# Side-chain substitutions in a minibinder against tRNA pseudouridine synthase A

The target was tRNA pseudouridine synthase A from Candidatus Hakubella thermalkaliphila.

Target sequence: MDNPPSKNVRLVLEYDGARYHGFQRQAGRATIEEELLAGMERILQQKVKISYAGRTDAGVHARWQVINFHTTRDIDPHRFRWALNCVLPQDIVVKRAEIVALDFDARKNAREREYRYYILNRAYPSAFNQRCLLVTRTLDIEGMKEACGYLEGTHEFNSFCKLEEEGTDTVRNLYQCECRKEEDFVILIFRANSFLRHMVRSMVGTIMEVGLGKMAPTGVREILESRDRRRAGATAEARGLFLWDVRY

Starting binder sequence: SLSEINVINEEGTIFILDPDNKEATREAVAELFQELLMGPGDAVYLIIDKESGRSVELTIDEIFEAIEEAYEAGQDSILHALHNRIEAA

Modelled complex:
């Protein structure tokens, strides 16, 4: 019984997704997963498989992406965090590293994910922050809050997703959909157990139509009930979207 | 801009940290961290600034202390950390 036991290492990441074609590794594309694996495997001198809480789309950011991997290396997680941060590109940062239970899985054990979408609602862009969508017309915040209310709860979200396979289960429980104004920012907050492909950005696009006065807030409920994605607003740009939190 | 740093282990292996060659430096840093993560904390490395010729000897523990200090100062690269220790020497 003297072989070193496997360890399960959890990493918490933040990243600016602007120059990446999403999280998940794709041949011939710069991705968060590819950069992370390249750094980790070089340091550990072994191939590793990662599990991750959220598959963020091309250009989408993360404040709190969670991953885990198993290794037989006897590493100090705090020093491993420093080592990774020295070799990763500057737009990918390891915030935490810790040993966790061997059966922990970042994707399967997550009970909820939170996304936030940042809209800068004023007449001119920010010189300091490109991780938001500029909207120069005054938004109807009360209308947007009402729209969020219709999206909360358990629904079939066919109208707000990109379906890859016929027969995909589209039922989700959206625990929270909130519109908040902080100075010039309008922040949309979404919490659910999980999200369908493009679901958050599709919902943002439709909530934005309400904010711009192009749709009554009750129109959001009508679109939800129609199960017709062609009726939803245009999918919002990725640059305003963050994977904000993951709870276990 | 920071100058090239050479990191030399006790066996004479040279890890070249060249800010002008990002790919080669990333490879060298990863190989260096393989040793730093697995080696004893009192193992000694010679750190040389190639432009000035200034140098310092650091243990593994001192290299990680330098990295932590640089991070706390808003610097997130081993190159900055090692330059800071050469400047302090």
């Amino acid at each position: 019984m003297d072989n070193p036991p496997s360890k399960n290492v959890r990493l918490v990441l933040e990243y600016d997704g602007a120059r990446y074609h999403g999280f998940q590794r794709q041949a011939g594309r710069a991705t968060i997963e590819e950069e992370l694996l390249a750094g980790m495997e070089r340091i550990l001198q072994q191939k590793v498989k990662i599990s991750y809480a959220g598959r963020t789309d091309a250009g989408v950011h993360a404040r709190w992406q969670v991953i885990n991997f198993h290794t037989t290396r006897d590493i100090d997680p705090h020093r491993f965090r420093w080592a990774l941060n020295c070799v990763l590109p500057q737009d990918i940062v390891v915030k935490r590293a810790e040993i966790v239970a061997l059966d922990f899985d970042a994707r399967k054990n997550a009970r909820e994910r939170e996304y936030r979408y940042y809209i800068l609602n004023r007449a001119y862009p920010s010189a300091f922050n490109q991780r938001c969508l500029l909207v120069t017309r005054t938004l109807d915040i009360e209308g947007m809050k009402e729209a969020c209310g219709y999206l909360e709860g358990t629904h079939e979200f066919n109208s707000f997703c990109k379906l890859e396979e016929e027969g995909t289960d589209t039922v989700r429980n959206l625990y929270q959909c909130e519109c908040r104004k902080e100075e010039d920012f309008v922040i949309l907050i979404f919490r659910a157990n999980s999200f369908l492909r493009h679901m958050v950005r599709s919902m943002v696009g439709t909530i934005m139509e309400v904010g711009l006065g192009k749709m009554a807030p009750t129109g959001v409920r009508e679109i939800l009930e129609s199960r017709d994605r062609r009726r939803a607003g245009a999918t919002a740009e990725a640059r305003g979207l963050f994977l904000w939190d993951v709870r276990y | 801009s920071l100058s090239e740093i050479n990191v030399i282990n006790e066996e004479g292996t040279i890890f070249i940290l060249d800010p002008d060659n990002k790919e080669a430096t990333r490879e060298a840093v990863a190989e260096l961290f393989q040793e730093l993560l697995m080696g004893p904390g009192d193992a000694v490395y010679l750190i040389i600034d190639k432009e000035s010729g200034r140098s310092v000897e650091l243990t593994i523990d001192e290299i990680f202390e330098a990295i932590e200090e640089a991070y706390e100062a808003g610097q997130d690269s081993i190159l900055h950390a090692l330059h800071n220790r050469i400047e302090a020497a």

All structures and effects on binding described here were inferred by computation, and none was observed in an experiment.

## The first helix and the target's Arg42 to Gln45

The first variant changed the binder's Gln34 to His, and predicted affinity increased greatly. Gln34, on the first helix, had hydrogen-bonded to the backbone of target Arg42 and rested against Ile43 and Gln45. Histidine bonded instead to the Ile43 backbone and to Gln45, while still lying against the latter. Its compact ring probably combined polar bonding with a close fit, and this variant became the running best.

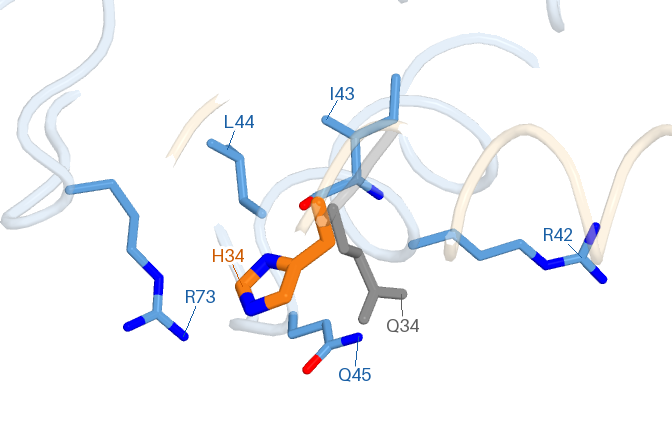
Gln34 to His, with the old side chain gray, the new one orange, and target Arg42, Ile43, Leu44, Gln45 and Arg73 blue. Only one of the repeated predictions is pictured each time, with dashes for its possible hydrogen bonds; some don't hold up in repeat predictions, and the text doesn't count them.

One helical turn earlier, Ala30 to Ile was predicted to diminish binding. Alanine had touched only target Arg42, whereas isoleucine also reached Ile43 and Val87. However, binder Arg26 lost its packing against Val87, suggesting that the branched side chain crowded a neighbor. Ala30 stayed.

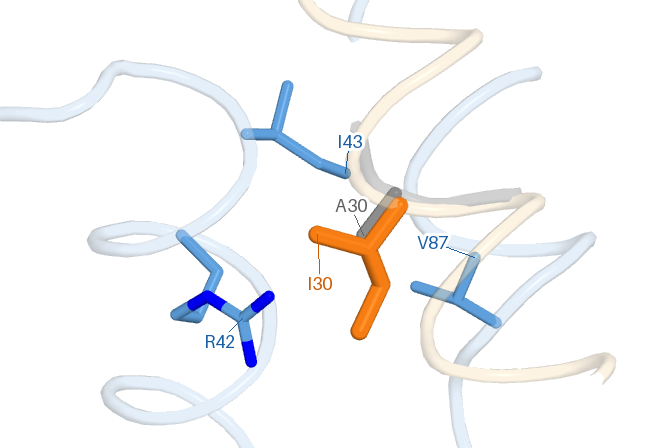
Ala30 to Ile, beside target Arg42, Ile43 and Val87.

## Positions across the helices and sheet

The next variant paired Glu27 to Asp with Tyr71 to Phe, and predicted affinity increased. On the first helix, Glu27 had only grazed target Arg42, but aspartate settled against it and formed a salt bridge. On the second, Tyr71 had contacted target Cys86 in the running best, while phenylalanine, lacking the hydroxyl, met Trp82 and Asn85 as well. Either substitution could have supplied the gain, and both were carried forward.

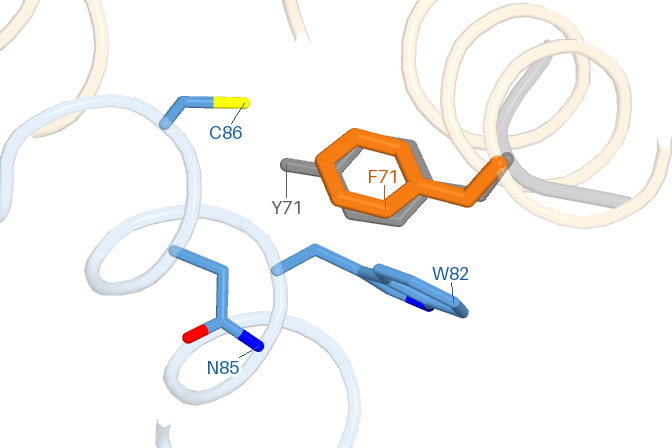
Tyr71 to Phe, with target Trp82, Asn85 and Cys86.

Changing Arg54 to Lys left predicted affinity essentially unchanged. This position lay on the binder's fourth strand, where neither side chain made lasting contact with the target. The running best kept arginine.

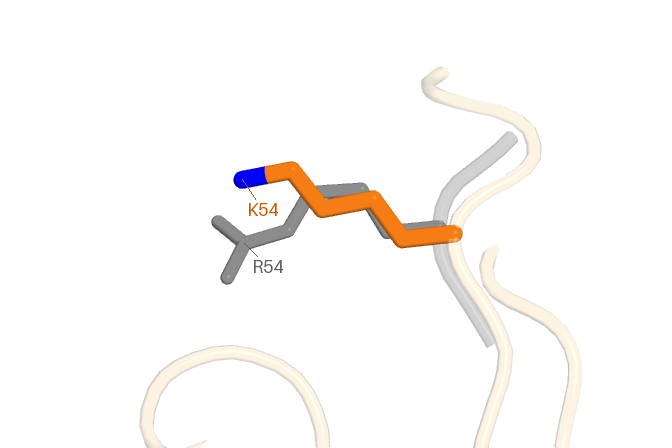
Arg54 to Lys, with no target residue near enough to draw.

## The middle of the first helix

Predicted affinity decreased with His34 to Ser. Serine preserved the hydrogen bond to the backbone of target Ile43 and leaned on that residue, and binder Met38 gained contact with target Leu44. Missing was the packing against Gln45, which suggested that histidine's value went beyond the backbone bond. His34 was retained.

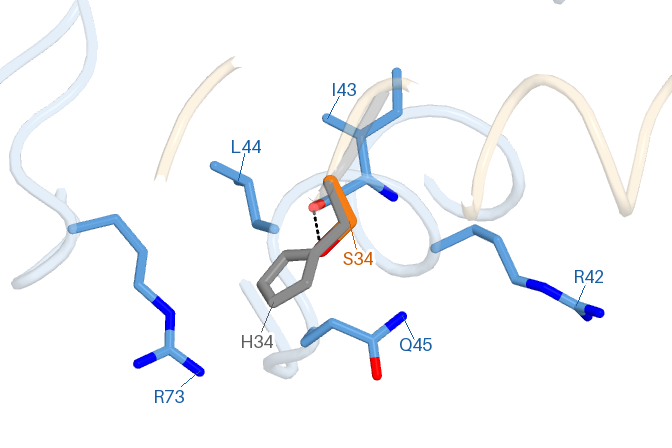
His34 to Ser, near target Arg42, Ile43, Leu44, Gln45 and Arg73.

Phe33 to Tyr was predicted to diminish binding sharply. Phenylalanine had nestled among target Ile43, Ala83 and Cys86, and tyrosine lost Ile43. Farther off, binder Phe71 parted from target Asn85 and Cys86, and binder Asp76 lost its hydrogen bond to target Gln90. A hydroxyl was probably hard to accommodate in this largely nonpolar patch, and the substitution was dropped.

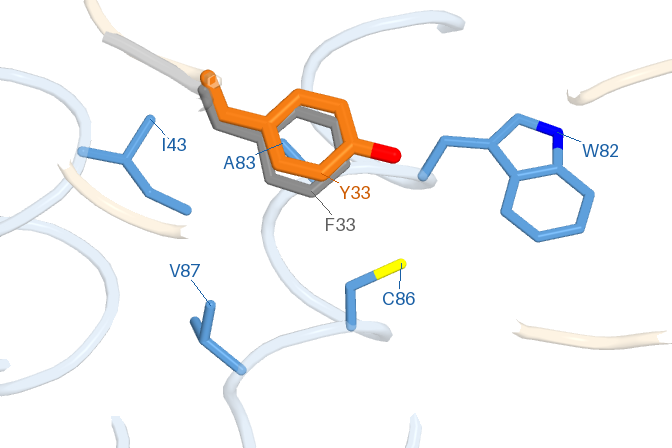
Phe33 to Tyr, among target Ile43, Trp82, Ala83, Cys86 and Val87.

Shortening Glu31 to Asp was predicted to boost binding. Glutamate had hardly reached target Arg42, whereas aspartate formed a salt bridge with it. As the charge was the same, the shorter chain presumably positioned its carboxylate better. This variant became the running best, with both Asp27 and Asp31 engaging that arginine.

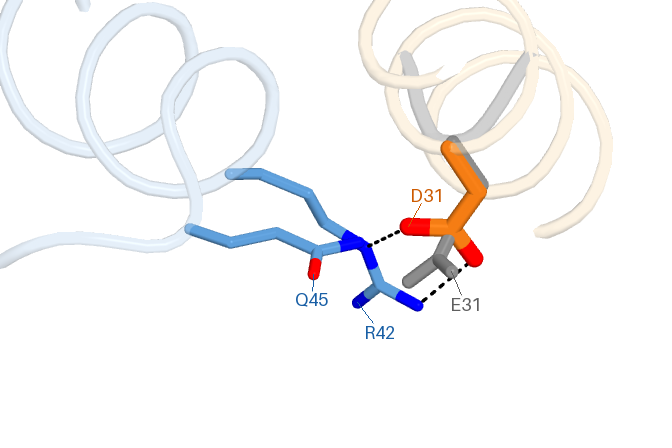
Glu31 to Asp, with target Arg42 and Gln45.

## Contacts around the target's Arg79, Arg42 and Ile43

On the second helix, Phe64 to Leu decreased predicted affinity. Leucine still lay against target Arg79, but binder Asp61 lost its salt bridge to that residue. Binder Phe71 also let go of target Asn85, as did Asp76 of Gln90. The broad aromatic ring may have helped seat the helix, and it was kept.

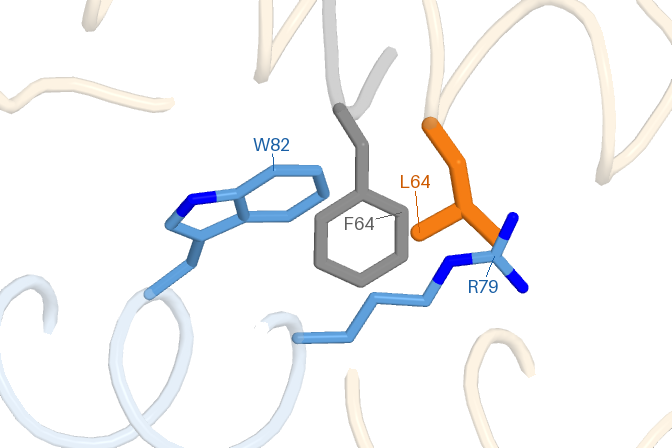
Phe64 to Leu, beside target Arg79 and Trp82.

A variant combining Asp27 to Lys with His34 to Gln showed a large decrease in predicted affinity. Lysine stayed against target Arg42, with a backbone hydrogen bond, but replaced a salt bridge with a meeting of like charges. Glutamine touched target Ile43 and Gln45 without histidine's bond to the Ile43 backbone. Both losses were plausible causes, their shares could not be separated, and neither substitution was adopted.

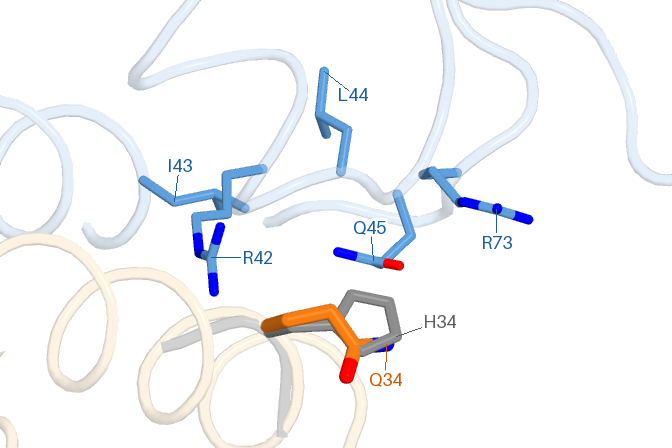
His34 to Gln, near target Arg42, Ile43, Leu44, Gln45 and Arg73.

Phe33 to Tyr came up again, now with Asp31 in place, and predicted affinity once more decreased steeply. As before, the ring lost target Ile43, binder Phe71 lost Asn85 and Cys86, and binder Asp76 lost Gln90. The added salt bridge evidently did not compensate, so Phe33 remained.

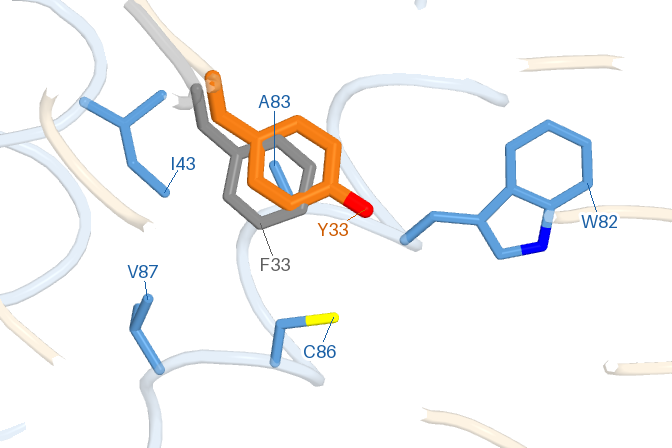
Phe33 to Tyr, with target Ile43, Trp82, Ala83, Cys86 and Val87.

Near the start of the second helix, Ile60 to Tyr was predicted to diminish binding greatly. Isoleucine had only brushed target Arg79, while tyrosine pressed against it and formed a hydrogen bond, and binder Phe64 gained contact with target Trp82. These added contacts did not explain the decline. The running best kept Ile60.

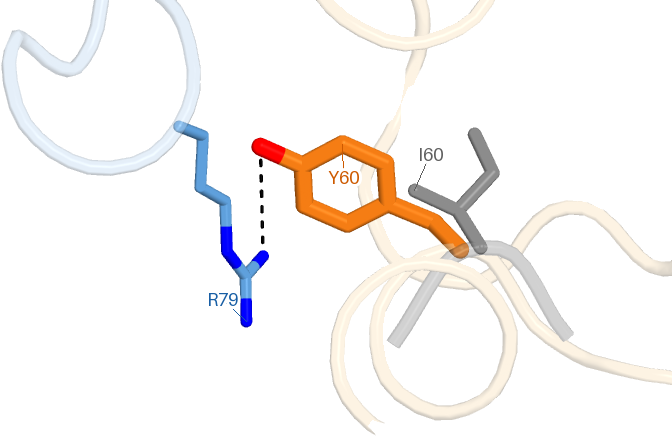
Ile60 to Tyr, next to target Arg79.

## Along the target's His78 to Val87

Together, Arg26 to Val and Ile78 to Gln caused a large decrease in predicted affinity. Arg26, on the first helix, had made a salt bridge with target Glu35 and a hydrogen bond to the Val87 backbone, and valine kept only the packing against Val87. On the third helix, glutamine made fuller contact with target Cys86 than isoleucine had. Losing arginine's polar bonds was a likely cause, though neither substitution was tested alone. Both were discarded.

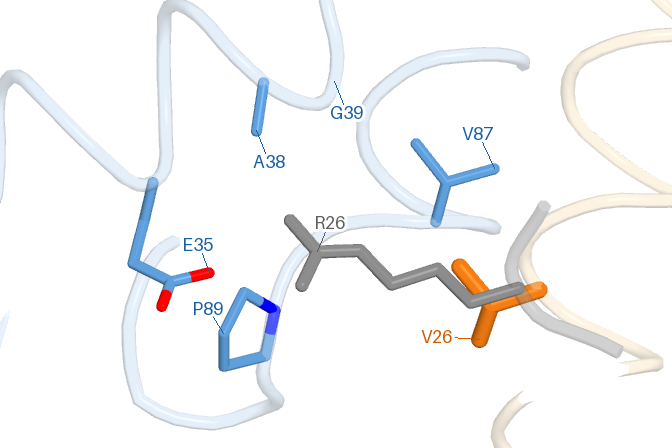
Arg26 to Val, with target Glu35, Ala38, Gly39, Val87 and Pro89.

With Phe71 to Ile, predicted affinity decreased markedly. The ring had spanned target Trp82, Asn85 and Cys86, but isoleucine reached only Trp82, and the hydrogen bond from binder Asp76 to target Gln90 disappeared. Nonpolar character seemed insufficient without the reach of a flat ring, and Phe71 stayed.

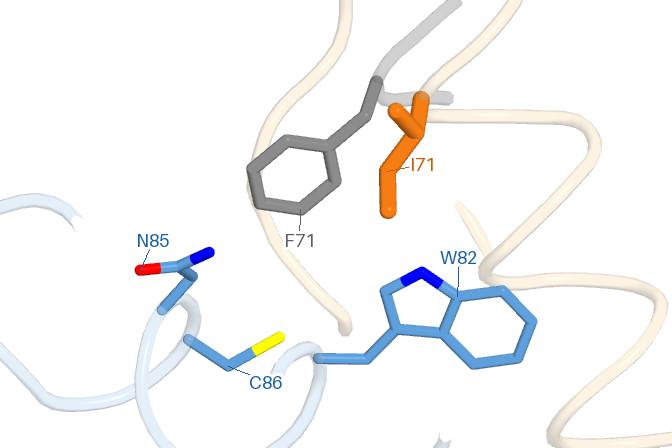
Phe71 to Ile, beside target Trp82, Asn85 and Cys86.

Ile78 to Phe made no appreciable difference to predicted binding. Phenylalanine turned a glancing contact with target Cys86 into a firmer one, but extra packing from the third helix apparently added little. The substitution was not carried forward.

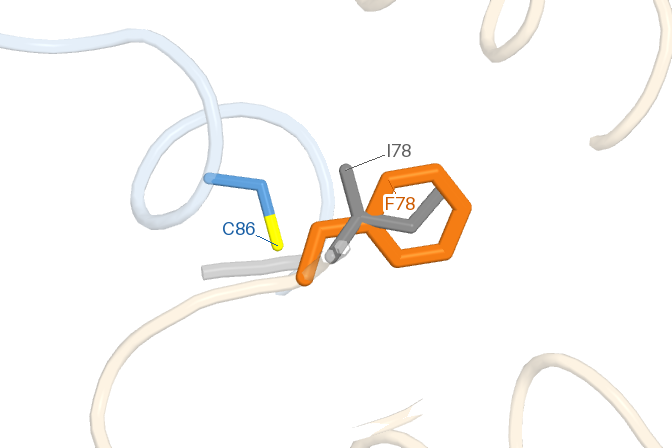
Ile78 to Phe, next to target Cys86.

Predicted affinity held about level when the second helix had Glu68 changed to Tyr. Tyrosine kept the contact with target Trp82 and added His78, while binder Arg26 lost its bond to the target's Val87 backbone and binder Phe71 lost Asn85. Gains and losses may have cancelled, and Glu68 remained.

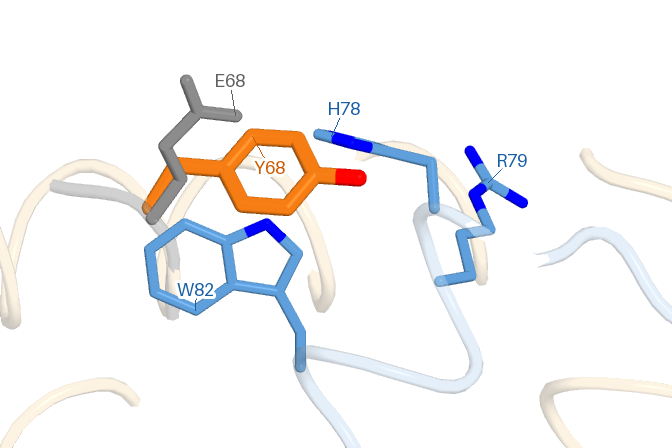
Glu68 to Tyr, with target His78, Arg79 and Trp82.

Phe64 to Asp was predicted to diminish binding severely. Aspartate stayed against target Arg79 and added a salt bridge, and binder Phe71 picked up target Arg81. Yet packing was lost between binder Leu37 and target Phe80, Glu68 and Trp82, and Phe71 and Asn85. As with leucine here, removing the ring appeared to unsettle surrounding contacts, so Phe64 was kept.

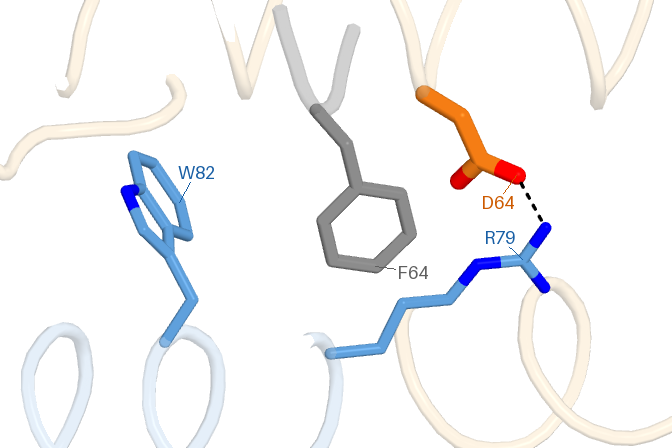
Phe64 to Asp, beside target Arg79 and Trp82.

Changing Phe33 to Lys greatly decreased predicted affinity. Phenylalanine had fitted against target Ile43, Ala83 and Cys86, but the lysine variant could not be placed reliably on the target, so its contacts were unknown. Burying a charge in that patch would probably be costly. The variant was set aside.

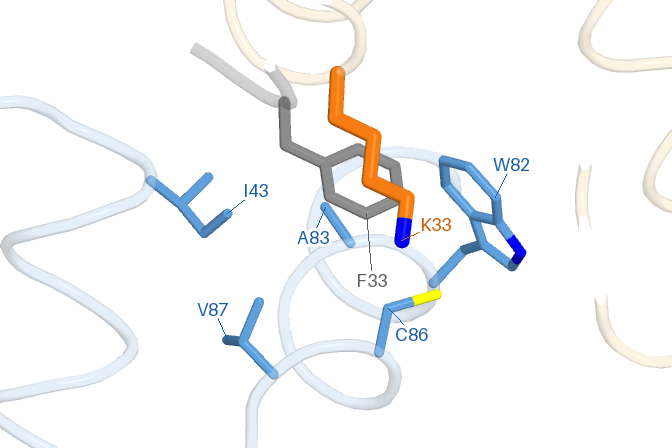
Phe33 to Lys, with target Ile43, Trp82, Ala83, Cys86 and Val87.

In the loop before the binder's third helix, Ser77 to Met decreased predicted affinity. Serine had lightly touched target Cys86, and methionine found no stable partner. So small a change in contacts left the result unexplained, and Ser77 stayed.

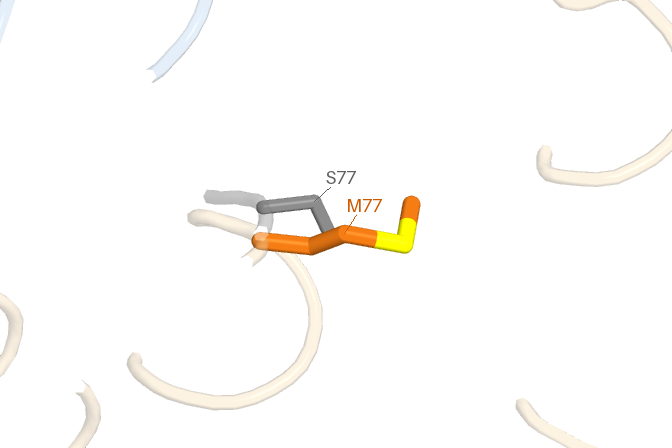
Ser77 to Met, with no target residue close enough to show.

## The interface as a whole

The best design overall carried Glu27 to Asp, Glu31 to Asp, Gln34 to His and Tyr71 to Phe. Its predicted affinity was far above that of the start, and its interface was modelled with confidence.

Final binder sequence: SLSEINVINEEGTIFILDPDNKEATRDAVADLFHELLMGPGDAVYLIIDKESGRSVELTIDEIFEAIEEAFEAGQDSILHALHNRIEAA

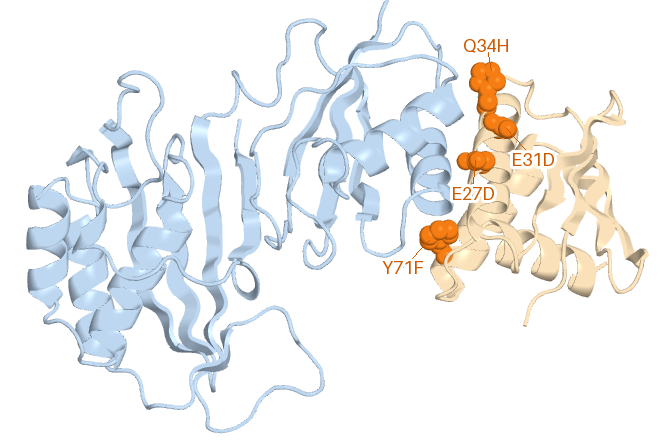
The final complex, with the target pale blue, the binder pale orange and side chains that differ from the start as orange spheres.

The predictions favored phenylalanine at three binder positions: 33 against target Ile43, Ala83 and Cys86, 64 against Arg79, and 71 across Trp82, Asn85 and Cys86. The binder's Val29, Leu37, Met38 and Ile67 extended this nonpolar face, although they were never varied.

Around that face, the favored binder offered short acidic side chains to target Arg42, most clearly at position 31 and possibly at 27, with a small alanine at 30. Histidine at 34 suited the target's Ile43 backbone and Gln45. Binder Arg26, Asp61 and Asp76 supplied polar links to target Glu35, Arg79 and Gln90, respectively.

The predictions disfavored a hydroxyl or positive charge at binder position 33, loss of the ring at 34, 64 or 71, and the bulkier residues tried at 30, 60 and 77. Paired substitutions that removed the salt bridge at 26 or 27 also fared poorly. A new contact often brought no predicted benefit when it came at the expense of those around it.